# Reshaping a minibinder for a Leptospira SH3 domain protein

The starting design is a 72-residue minibinder that lays its first helix across strands and loops of an SH3 domain protein from Leptospira, with its second helix beside one of those loops.

Target: MDSHKPKGRLINLHGYSIESDGYEKYQTTKDVYFRSKPIIDKGNVIRYDKLVPEDCINPVGADIPPEEYIRIPKESYVLLIGHTLTKEVISGKEGNWYYVRLFPPCSGGYPTTSVEGWVFGEYIEKLKK

Starting binder: NEEEEKKKKKYLIKMVYKKLYRAIFDFYYDGNDEKYEIAKKIAKFVIKNSKSLDSKELSKILKFLEKLLESQ

Folding the sequences together gives this model.
């Protein structure tokens, strides 16, 4: 149990002001880029295929297209740490940047790491019990 | 027949992996160390034996995971 779940606090995270969201459980609603900075740049993408062992990507009975090795897949579980106060418009879509702790999906289910990073847009939803 | 078993096995493996992902996430972040270790052992077993497990064995694993998740 995480005893440190303050919501509504303003936090300075590496020069970015965020409002805390209490480390509540969320999931992605589509395949999304997971990033080291809240900036659209190829150099800040944290690739899915670098987050999981190879046997998680192509397990027996799974057929994952190569283009899906970059974005974290739909229904990936995260803890929502906070969101930026300022919305941006990126490719015609208005949204916040969300700072999350990702538990990368592994076809075998076991965790290898957890990693923190940024997701843009309204593509996470609160996870049901 | 052999084609039906192959399809059933693919479905069951996918469902087992999905349940393992949810179970490990929930137990880890909820601090349920006992169930977390159980889920991890099952995950390692399934990955190591995925080619040799049949649909009957996969169904038993899936039902166990469902009960494990219900009991928290």
């Amino acid at each position: 149990m995480d005893s440190h779940k303050p919501k509504g606090r303003l936090i300075n995270l590496h020069g970015y002001s965020i409002e805390s969201d209490g480390y509540e459980k969320y999931q992605t609603t589509k395949d999304v880029y997971f990033r080291s900075k809240p900036i659209i740049d190829k150099g800040n993408v944290i690739r899915y295929d670098k987050l999981v062992p190879e046997d998680c990507i192509n397990p027996v009975g799974a057929d994952i297209p190569p283009e899906e090795y970059i974005r974290i897949p739909k229904e990936s579980y995260v803890l929502l740490i906070g969101h930026t106060l300022t919305k941006e418009v990126i490719s015609g879509k208005e949204g916040n940047w969300y700072y999350v702790r990702l538990f990368p999906p592994c076809s075998g289910g076991y965790p290898t790491t957890s990693v923190e990073g940024w997701v843009f847009g309204e593509y996470i939803e609160k996870l049901k019990k | 027949n052999e084609e039906e078993e192959k399809k059933k096995k693919k479905y069951l493996i996918k469902m087992v992996y999905k349940k393992l992902y949810r179970a490990i996430f929930d137990f880890y972040y909820d601090g349920n160390d006992e169930k977390y270790e159980i889920a991890k052992k099952i995950a390692k077993f399934v990955i190591k034996n995925s080619k040799s497990l049949d649909s009957k064995e996969l169904s038993k694993i899936l039902k166990f995971l469902e009960k494990l998740l219900e009991s928290q």

On helix 1, the binder's Tyr21 hydrogen-bonds to the target backbone, while Phe25 rests on a largely hydrophobic patch. Salt bridges flank them, linking binder Lys18 to target Glu75, and binder Asp26 and Asp30 to target Lys25. Helix 2 meets the target loop running from Gly108 to Pro111.

All structures and binding outcomes here are predictions, with no affinity measurements behind them. Each mutant is made from the current lead, initially the starting design, and compared with it.

## Lysine in place of Tyr21

With lysine here, predicted affinity decreases. The tyrosine hydrogen-bonds to the backbone of target Tyr77 and Phe103. Lysine bonds to the target's Glu75 backbone instead and loses packing against Ser76, Phe103 and Pro104, apparently a poor trade.

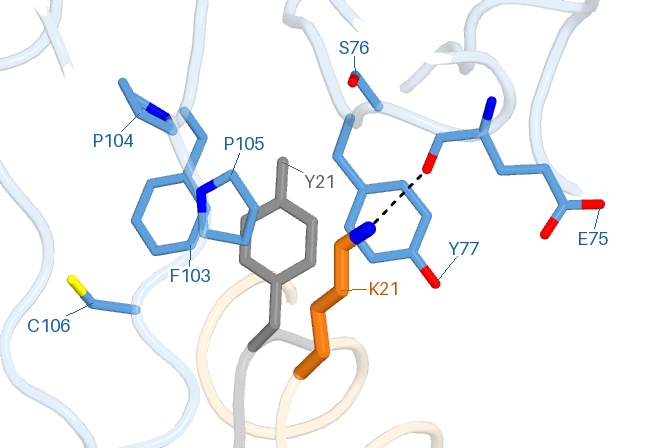
Lysine (orange) in place of Tyr21 (gray), with target residues including Glu75, Tyr77 and Phe103 in blue. Here and below, any dashes link polar atoms that lie close in one sampled model; the text follows the consensus of the predictions, so the two can differ.

## Glutamate in place of Phe25

The glutamate mutant is expected to be a far weaker binder. Phe25 lies against target Lys25, Tyr77, Val78, Leu79, Phe103 and Leu127, whereas the mutant cannot be placed reliably. Burying a carboxylate among so many nonpolar groups is probably costly.

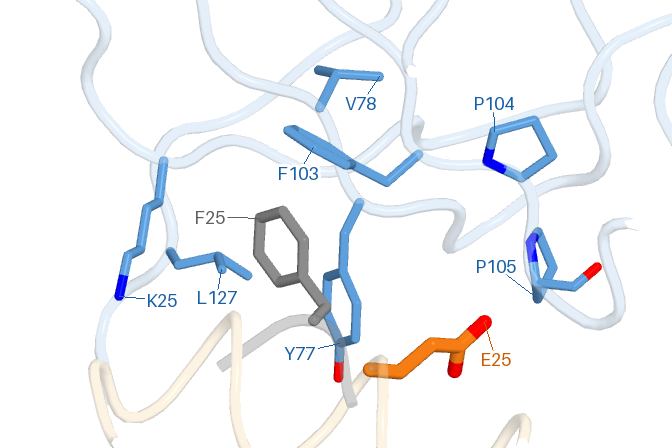
Glutamate in place of Phe25, near target Tyr77, Phe103 and Leu127.

## Aspartate, isoleucine, valine and tryptophan in place of Leu20, Arg22, Ile24 and Tyr29

Together, these helix 1 changes are expected to hurt badly. In the lead, Arg22 hydrogen-bonds to the backbone of target Lys128, and Ile24 and Tyr29 both touch target Phe103. The mutant has no dependable pose, and no single change can be blamed.

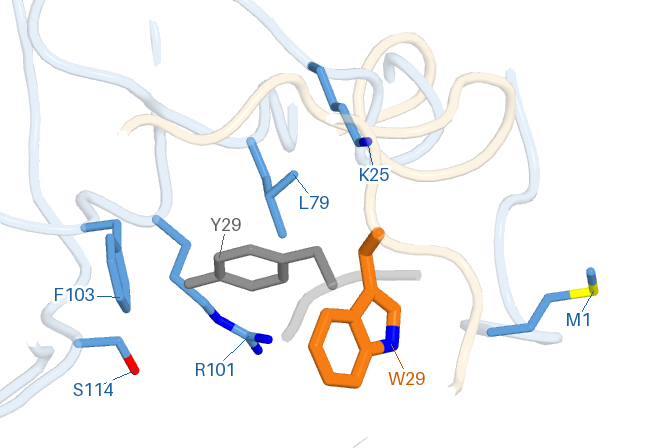
Tryptophan in place of Tyr29, overlaid on the earlier pose near target Leu79, Arg101 and Phe103.

## Serine in place of Tyr21

Serine leaves predicted affinity about the same. The tyrosine's hydrogen bonds disappear and the binder shifts, losing its Asp30 salt bridge and Arg22's contacts with target Leu127 and Lys128. New packing of binder Tyr17 against target Cys56 and Cys106 may compensate, though the contacts don't fully explain the tie. The lead stays.

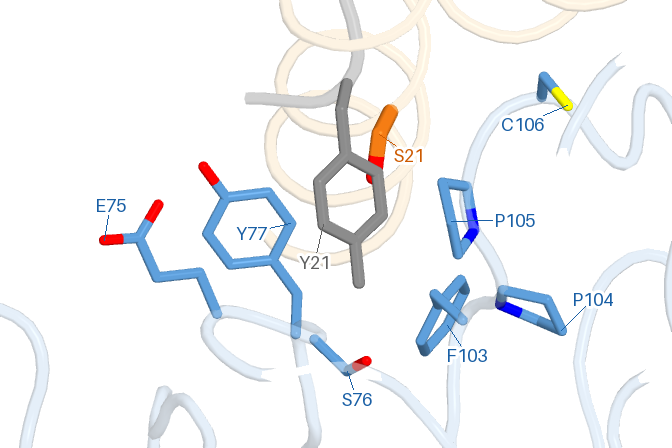
Serine in place of Tyr21, beside target Tyr77 and Pro105.

## Phenylalanine in place of Ile24

Predicted affinity increases with phenylalanine, and this mutant becomes the current lead. The helix 1 side chain still touches target Phe103 but exchanges Tyr110 and Pro111 for Ser107, Gly108 and Gly109. A flat ring may suit the backbone those glycines leave accessible. Binder Ile47 also picks up target Ile57.

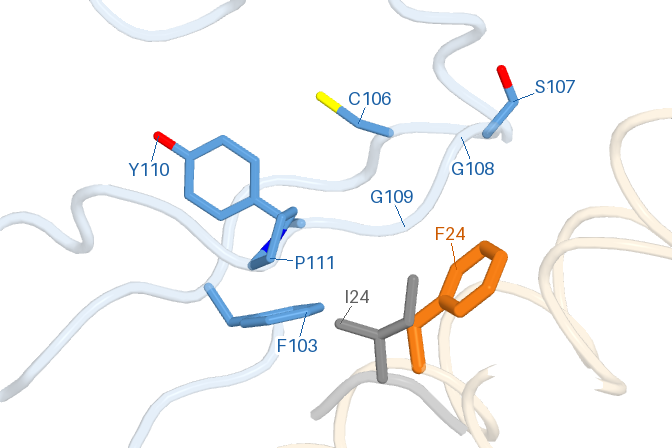
Phenylalanine in place of Ile24, with target Phe103 and the Cys106 to Pro111 loop.

## Isoleucine, methionine, phenylalanine and tyrosine in place of Phe24, Phe25, Tyr28 and Asp30

Predicted affinity decreases sharply, and no trustworthy pose emerges. The set removes the rings at 24 and 25, the hydroxyl of Tyr28, which hydrogen-bonds to the backbone of target Pro111, and a charge paired with target Lys25. Any of these could contribute.

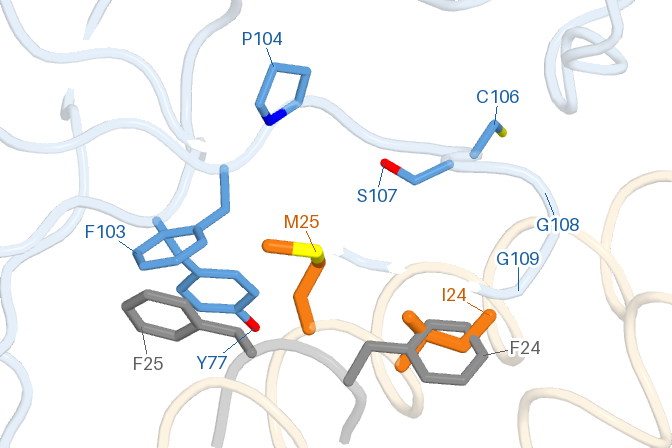
Methionine in place of Phe25 and isoleucine in place of Phe24, near target Tyr77 and Phe103.

## Valine in place of Phe25

Valine is expected to hurt greatly, and the binder's placement becomes uncertain. Since a nonpolar residue fares poorly here just as glutamate does, the patch around target Val78 and Leu79 seems to need the ring's size and shape.

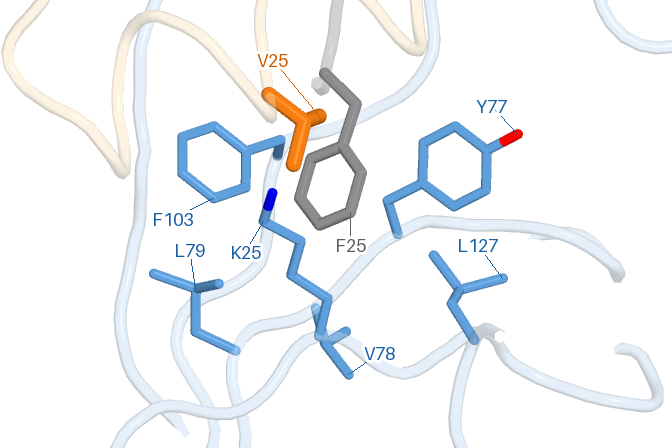
Valine in place of Phe25, facing target Val78, Leu79 and Phe103.

## Phenylalanine in place of Tyr21

Removing just the hydroxyl gives what is expected to be a much weaker binder. The ring still meets target Tyr77, Phe103, Pro104 and Pro105, but the backbone hydrogen bonds are gone. It may now cover polar backbone groups without offering them a partner.

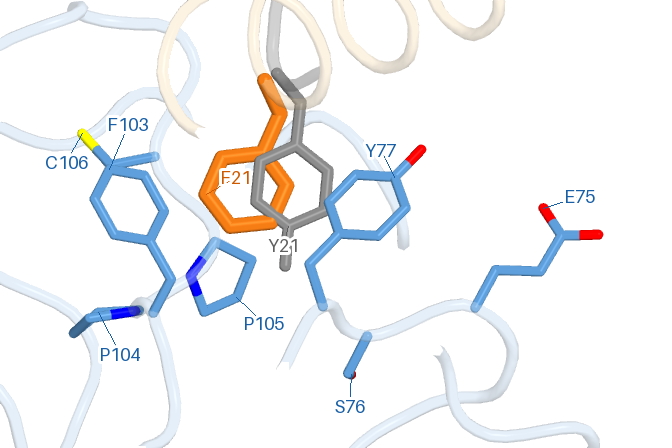
Phenylalanine in place of Tyr21, among target Tyr77, Phe103 and Pro104.

## Valine in place of Tyr29

This change is expected to help, and it joins Phe24 in the current lead. Valine keeps the helix 1 contacts with target Leu79 and Phe103 while swapping Arg101 for Lys25. The binder shifts, and its Tyr21 and Phe24 stop packing against target Phe103. A smaller side chain may let the helix settle better, but the contacts alone don't account for the gain.

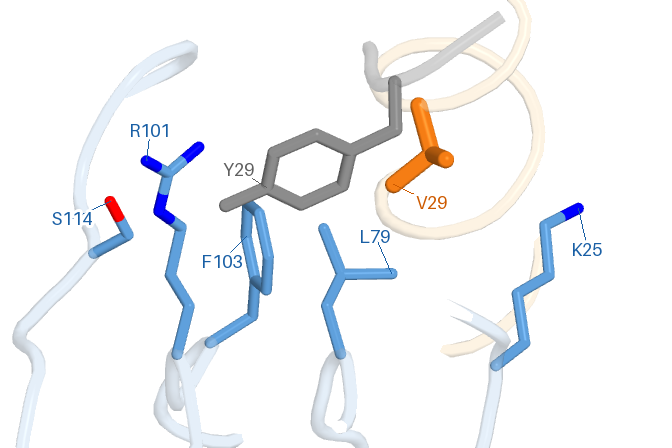
Valine in place of Tyr29, near target Lys25, Leu79 and Phe103.

## Serine, arginine, serine and glutamate in place of Glu37, Lys40, Ala43 and Ser50

This helix 2 mutant is expected to be a stronger binder, and all four changes carry forward. Arg40 rests against target Pro111, which lysine only grazes. Ser43 hydrogen-bonds to the backbone of target Gly109, where the previous lead's alanine has no lasting contact. Positions 37 and 50 make no consistent contact before or after. A better grip on the loop is plausible, though no change is tested alone.

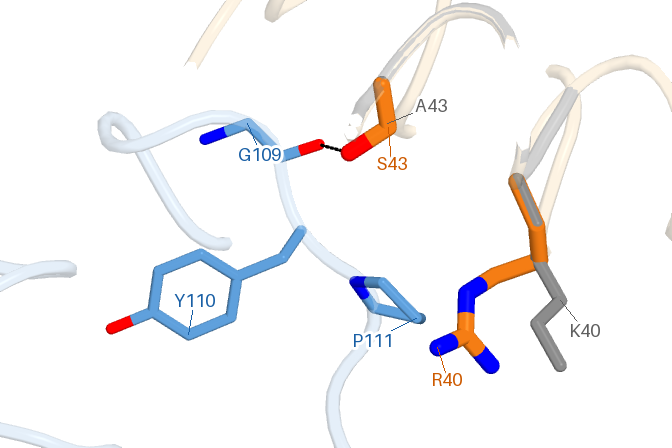
Arginine in place of Lys40 and serine in place of Ala43 near target Gly109 to Pro111, with the old binder overlaid on the new pose.

## Glutamate in place of Tyr21

With glutamate, predicted affinity decreases steeply. The binder moves, and hydrogen bonds to target Tyr77 and Phe103 give way to a backbone bond with Tyr110. A new salt bridge from binder Lys14 to target Asp63 apparently cannot make up the difference.

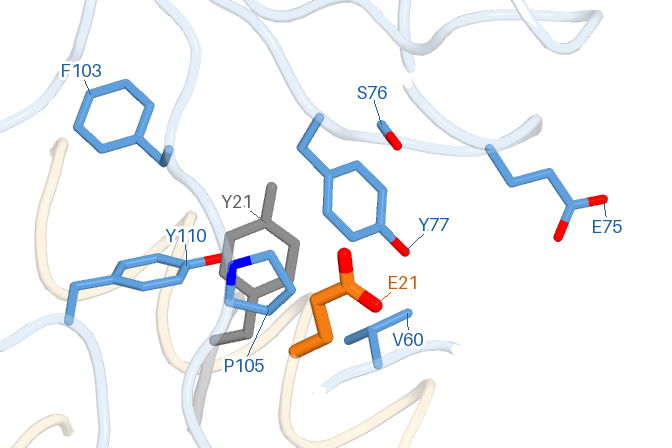
Glutamate in place of Tyr21, with target Tyr77, Pro105 and Tyr110.

## Threonine in place of Tyr21

The threonine mutant is expected to bind far more weakly. It still touches target Tyr77 and Pro105 but loses Ser76, Pro104 and the backbone hydrogen bonds. Its hydroxyl probably sits too near the helix to stand in for tyrosine's.

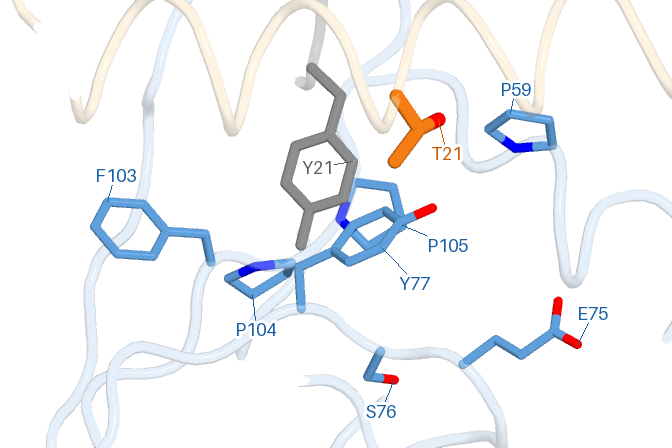
Threonine in place of Tyr21, near target Ser76, Tyr77 and Pro105.

## Arginine, glutamine, phenylalanine and leucine in place of Tyr21, Arg22, Tyr36 and Arg40

This combination is expected to hurt severely. In a shifted pose, Phe36 and Leu40 lean on target Tyr110, while positions 21 and 22 lose their hydrogen bonds to the target backbone. The helix 1 losses likely outweigh the new packing.

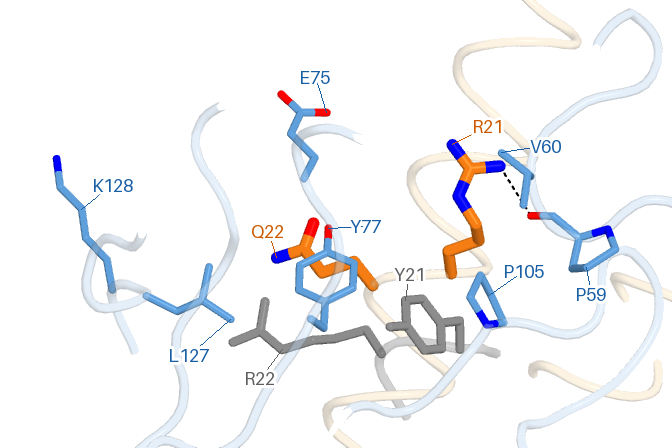
Arginine in place of Tyr21 and glutamine in place of Arg22, near target Tyr77, Pro105 and Lys128.

## Threonine in place of Asp26

Predicted affinity decreases with this helix 1 change. Aspartate forms a salt bridge with target Lys25, which neutral threonine only brushes. The missing charge pair is the likely cause.

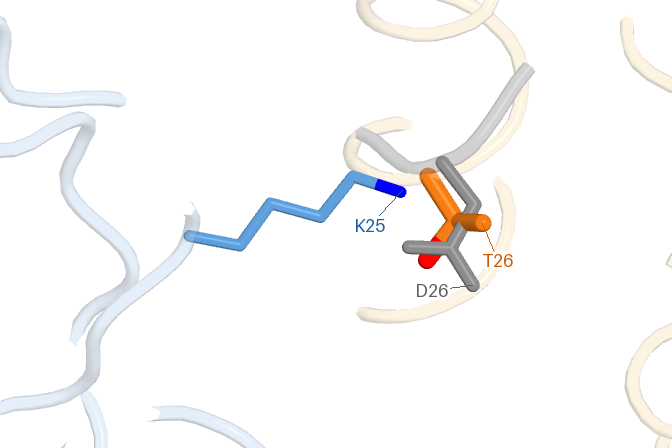
Threonine in place of Asp26, beside target Lys25.

## Isoleucine in place of Tyr21

A much weaker binder is expected from isoleucine. It touches target Val60, Tyr77 and Pro105, but its side chain cannot hydrogen-bond. The pose also moves, separating binder Phe24 from target Pro111. Nonpolar packing alone appears insufficient here.

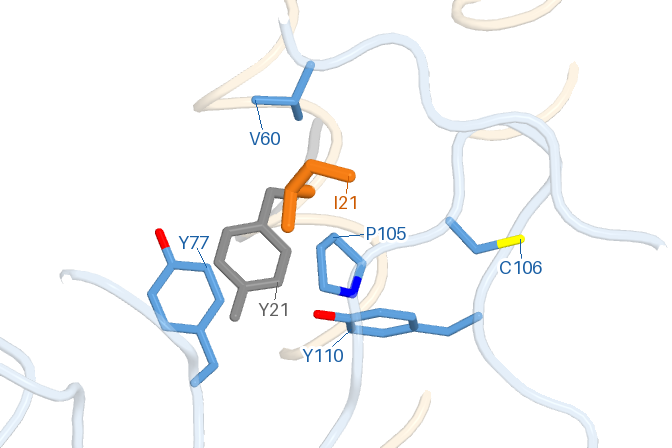
Isoleucine in place of Tyr21 near target Val60, Tyr77 and Pro105, with the old binder overlaid on the new pose.

## Valine, leucine, leucine and proline in place of Arg22, Phe24, Phe25 and Asp30

These changes bring a large decrease in predicted affinity and leave the pose unresolved. Both rings go, along with Arg22's hydrogen-bonding group and Asp30's charge, and proline may distort the helix. Their effects cannot be separated.

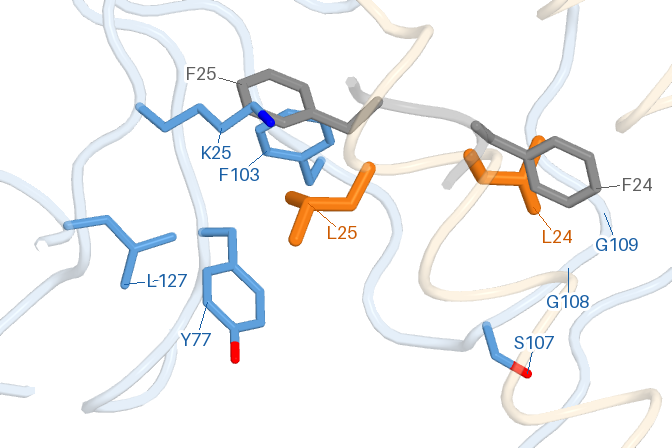
Leucines in place of Phe24 and Phe25, near target Tyr77, Phe103 and Gly109.

## Histidine, leucine, leucine and tyrosine in place of Tyr17, Arg22, Phe24 and Ser43

This mutant is expected to be a weaker binder. It shifts, leaving His17 and Leu24 without stable contacts where the old rings meet the target loop. Hydrogen bonds to target Lys128 and Gly109 also vanish, so the cost may be shared.

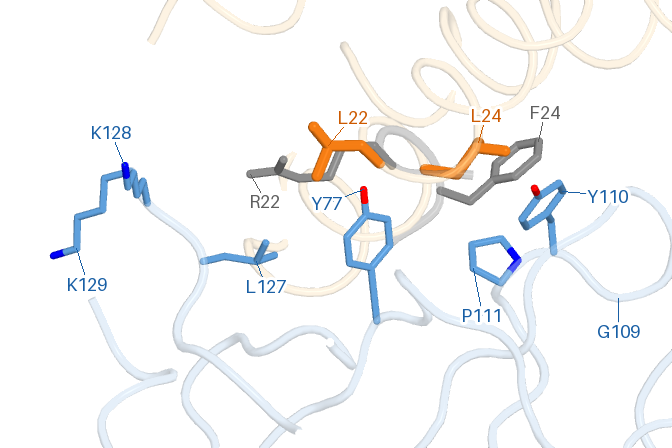
Leucines in place of Arg22 and Phe24, with target Tyr77, Tyr110 and Lys128.

## Threonine, leucine, glutamine and glutamine in place of Tyr17, Tyr21, Val29 and Ile47

Predicted affinity decreases greatly. In an altered pose, Leu21 keeps only target Pro105, Gln29 keeps only target Leu79, and Thr17 and Gln47 scarcely reach the surface. The thinner interface probably explains the decline.

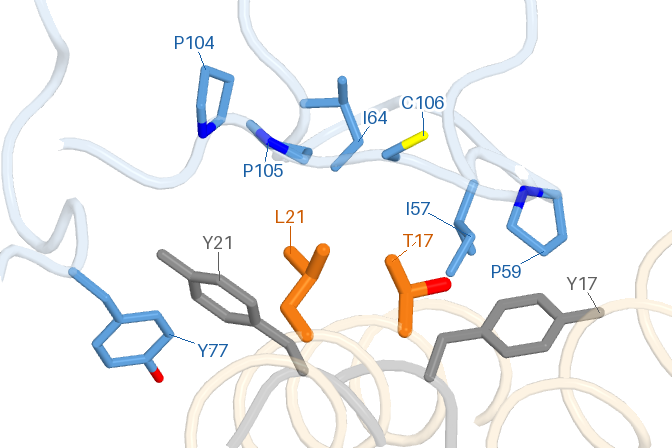
Leucine in place of Tyr21 and threonine in place of Tyr17, near target Pro59, Tyr77 and Pro105.

## Glutamine in place of Asp26

Glutamine is expected to hurt. The salt bridge to target Lys25 dwindles to a glancing contact, as with threonine, suggesting that polarity cannot substitute for negative charge.

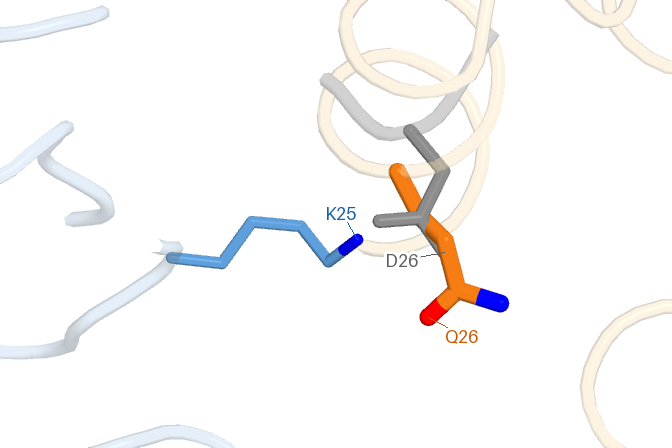
Glutamine in place of Asp26, beside target Lys25.

## The final design and what this target wants

The best design overall carries Phe24, Val29, Ser37, Arg40, Ser43 and Glu50. It is expected to be a far stronger binder than the start, and its interface is modelled with confidence.

Final binder: NEEEEKKKKKYLIKMVYKKLYRAFFDFYVDGNDEKYSIARKISKFVIKNEKSLDSKELSKILKFLEKLLESQ

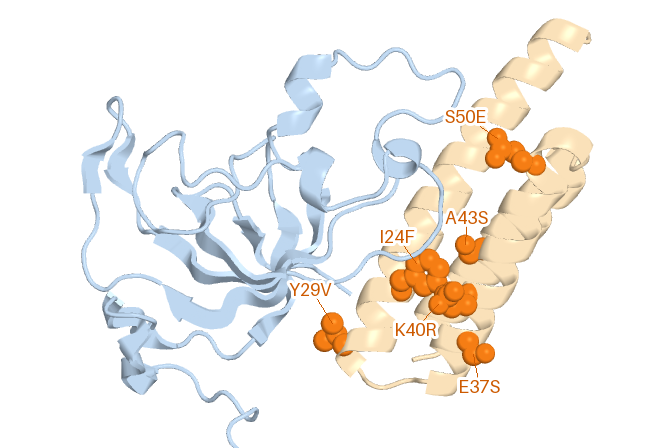
The final complex, with the target pale blue, the binder pale orange and side chains that differ from the start as orange spheres.

The predictions favor an interface built on the binder's Tyr21 and Phe25. Position 25 suits a broad aromatic ring against the target's hydrophobic patch. Position 21 suits tyrosine, which combines packing with hydrogen bonds to the backbone of target Tyr77 and Phe103. Only serine matches it, in a shifted pose of the starting design.

Around that core, they favor phenylalanine at 24 against the target loop, compact valine at 29, and aspartate at 26 opposite target Lys25. Keeping Arg22 and adding Arg40 and Ser43 also look useful, though that evidence comes only from combined changes.

They argue against a small or charged residue at 25, a neutral one at 26, and a charged or purely nonpolar one at 21, even one as close to tyrosine as phenylalanine.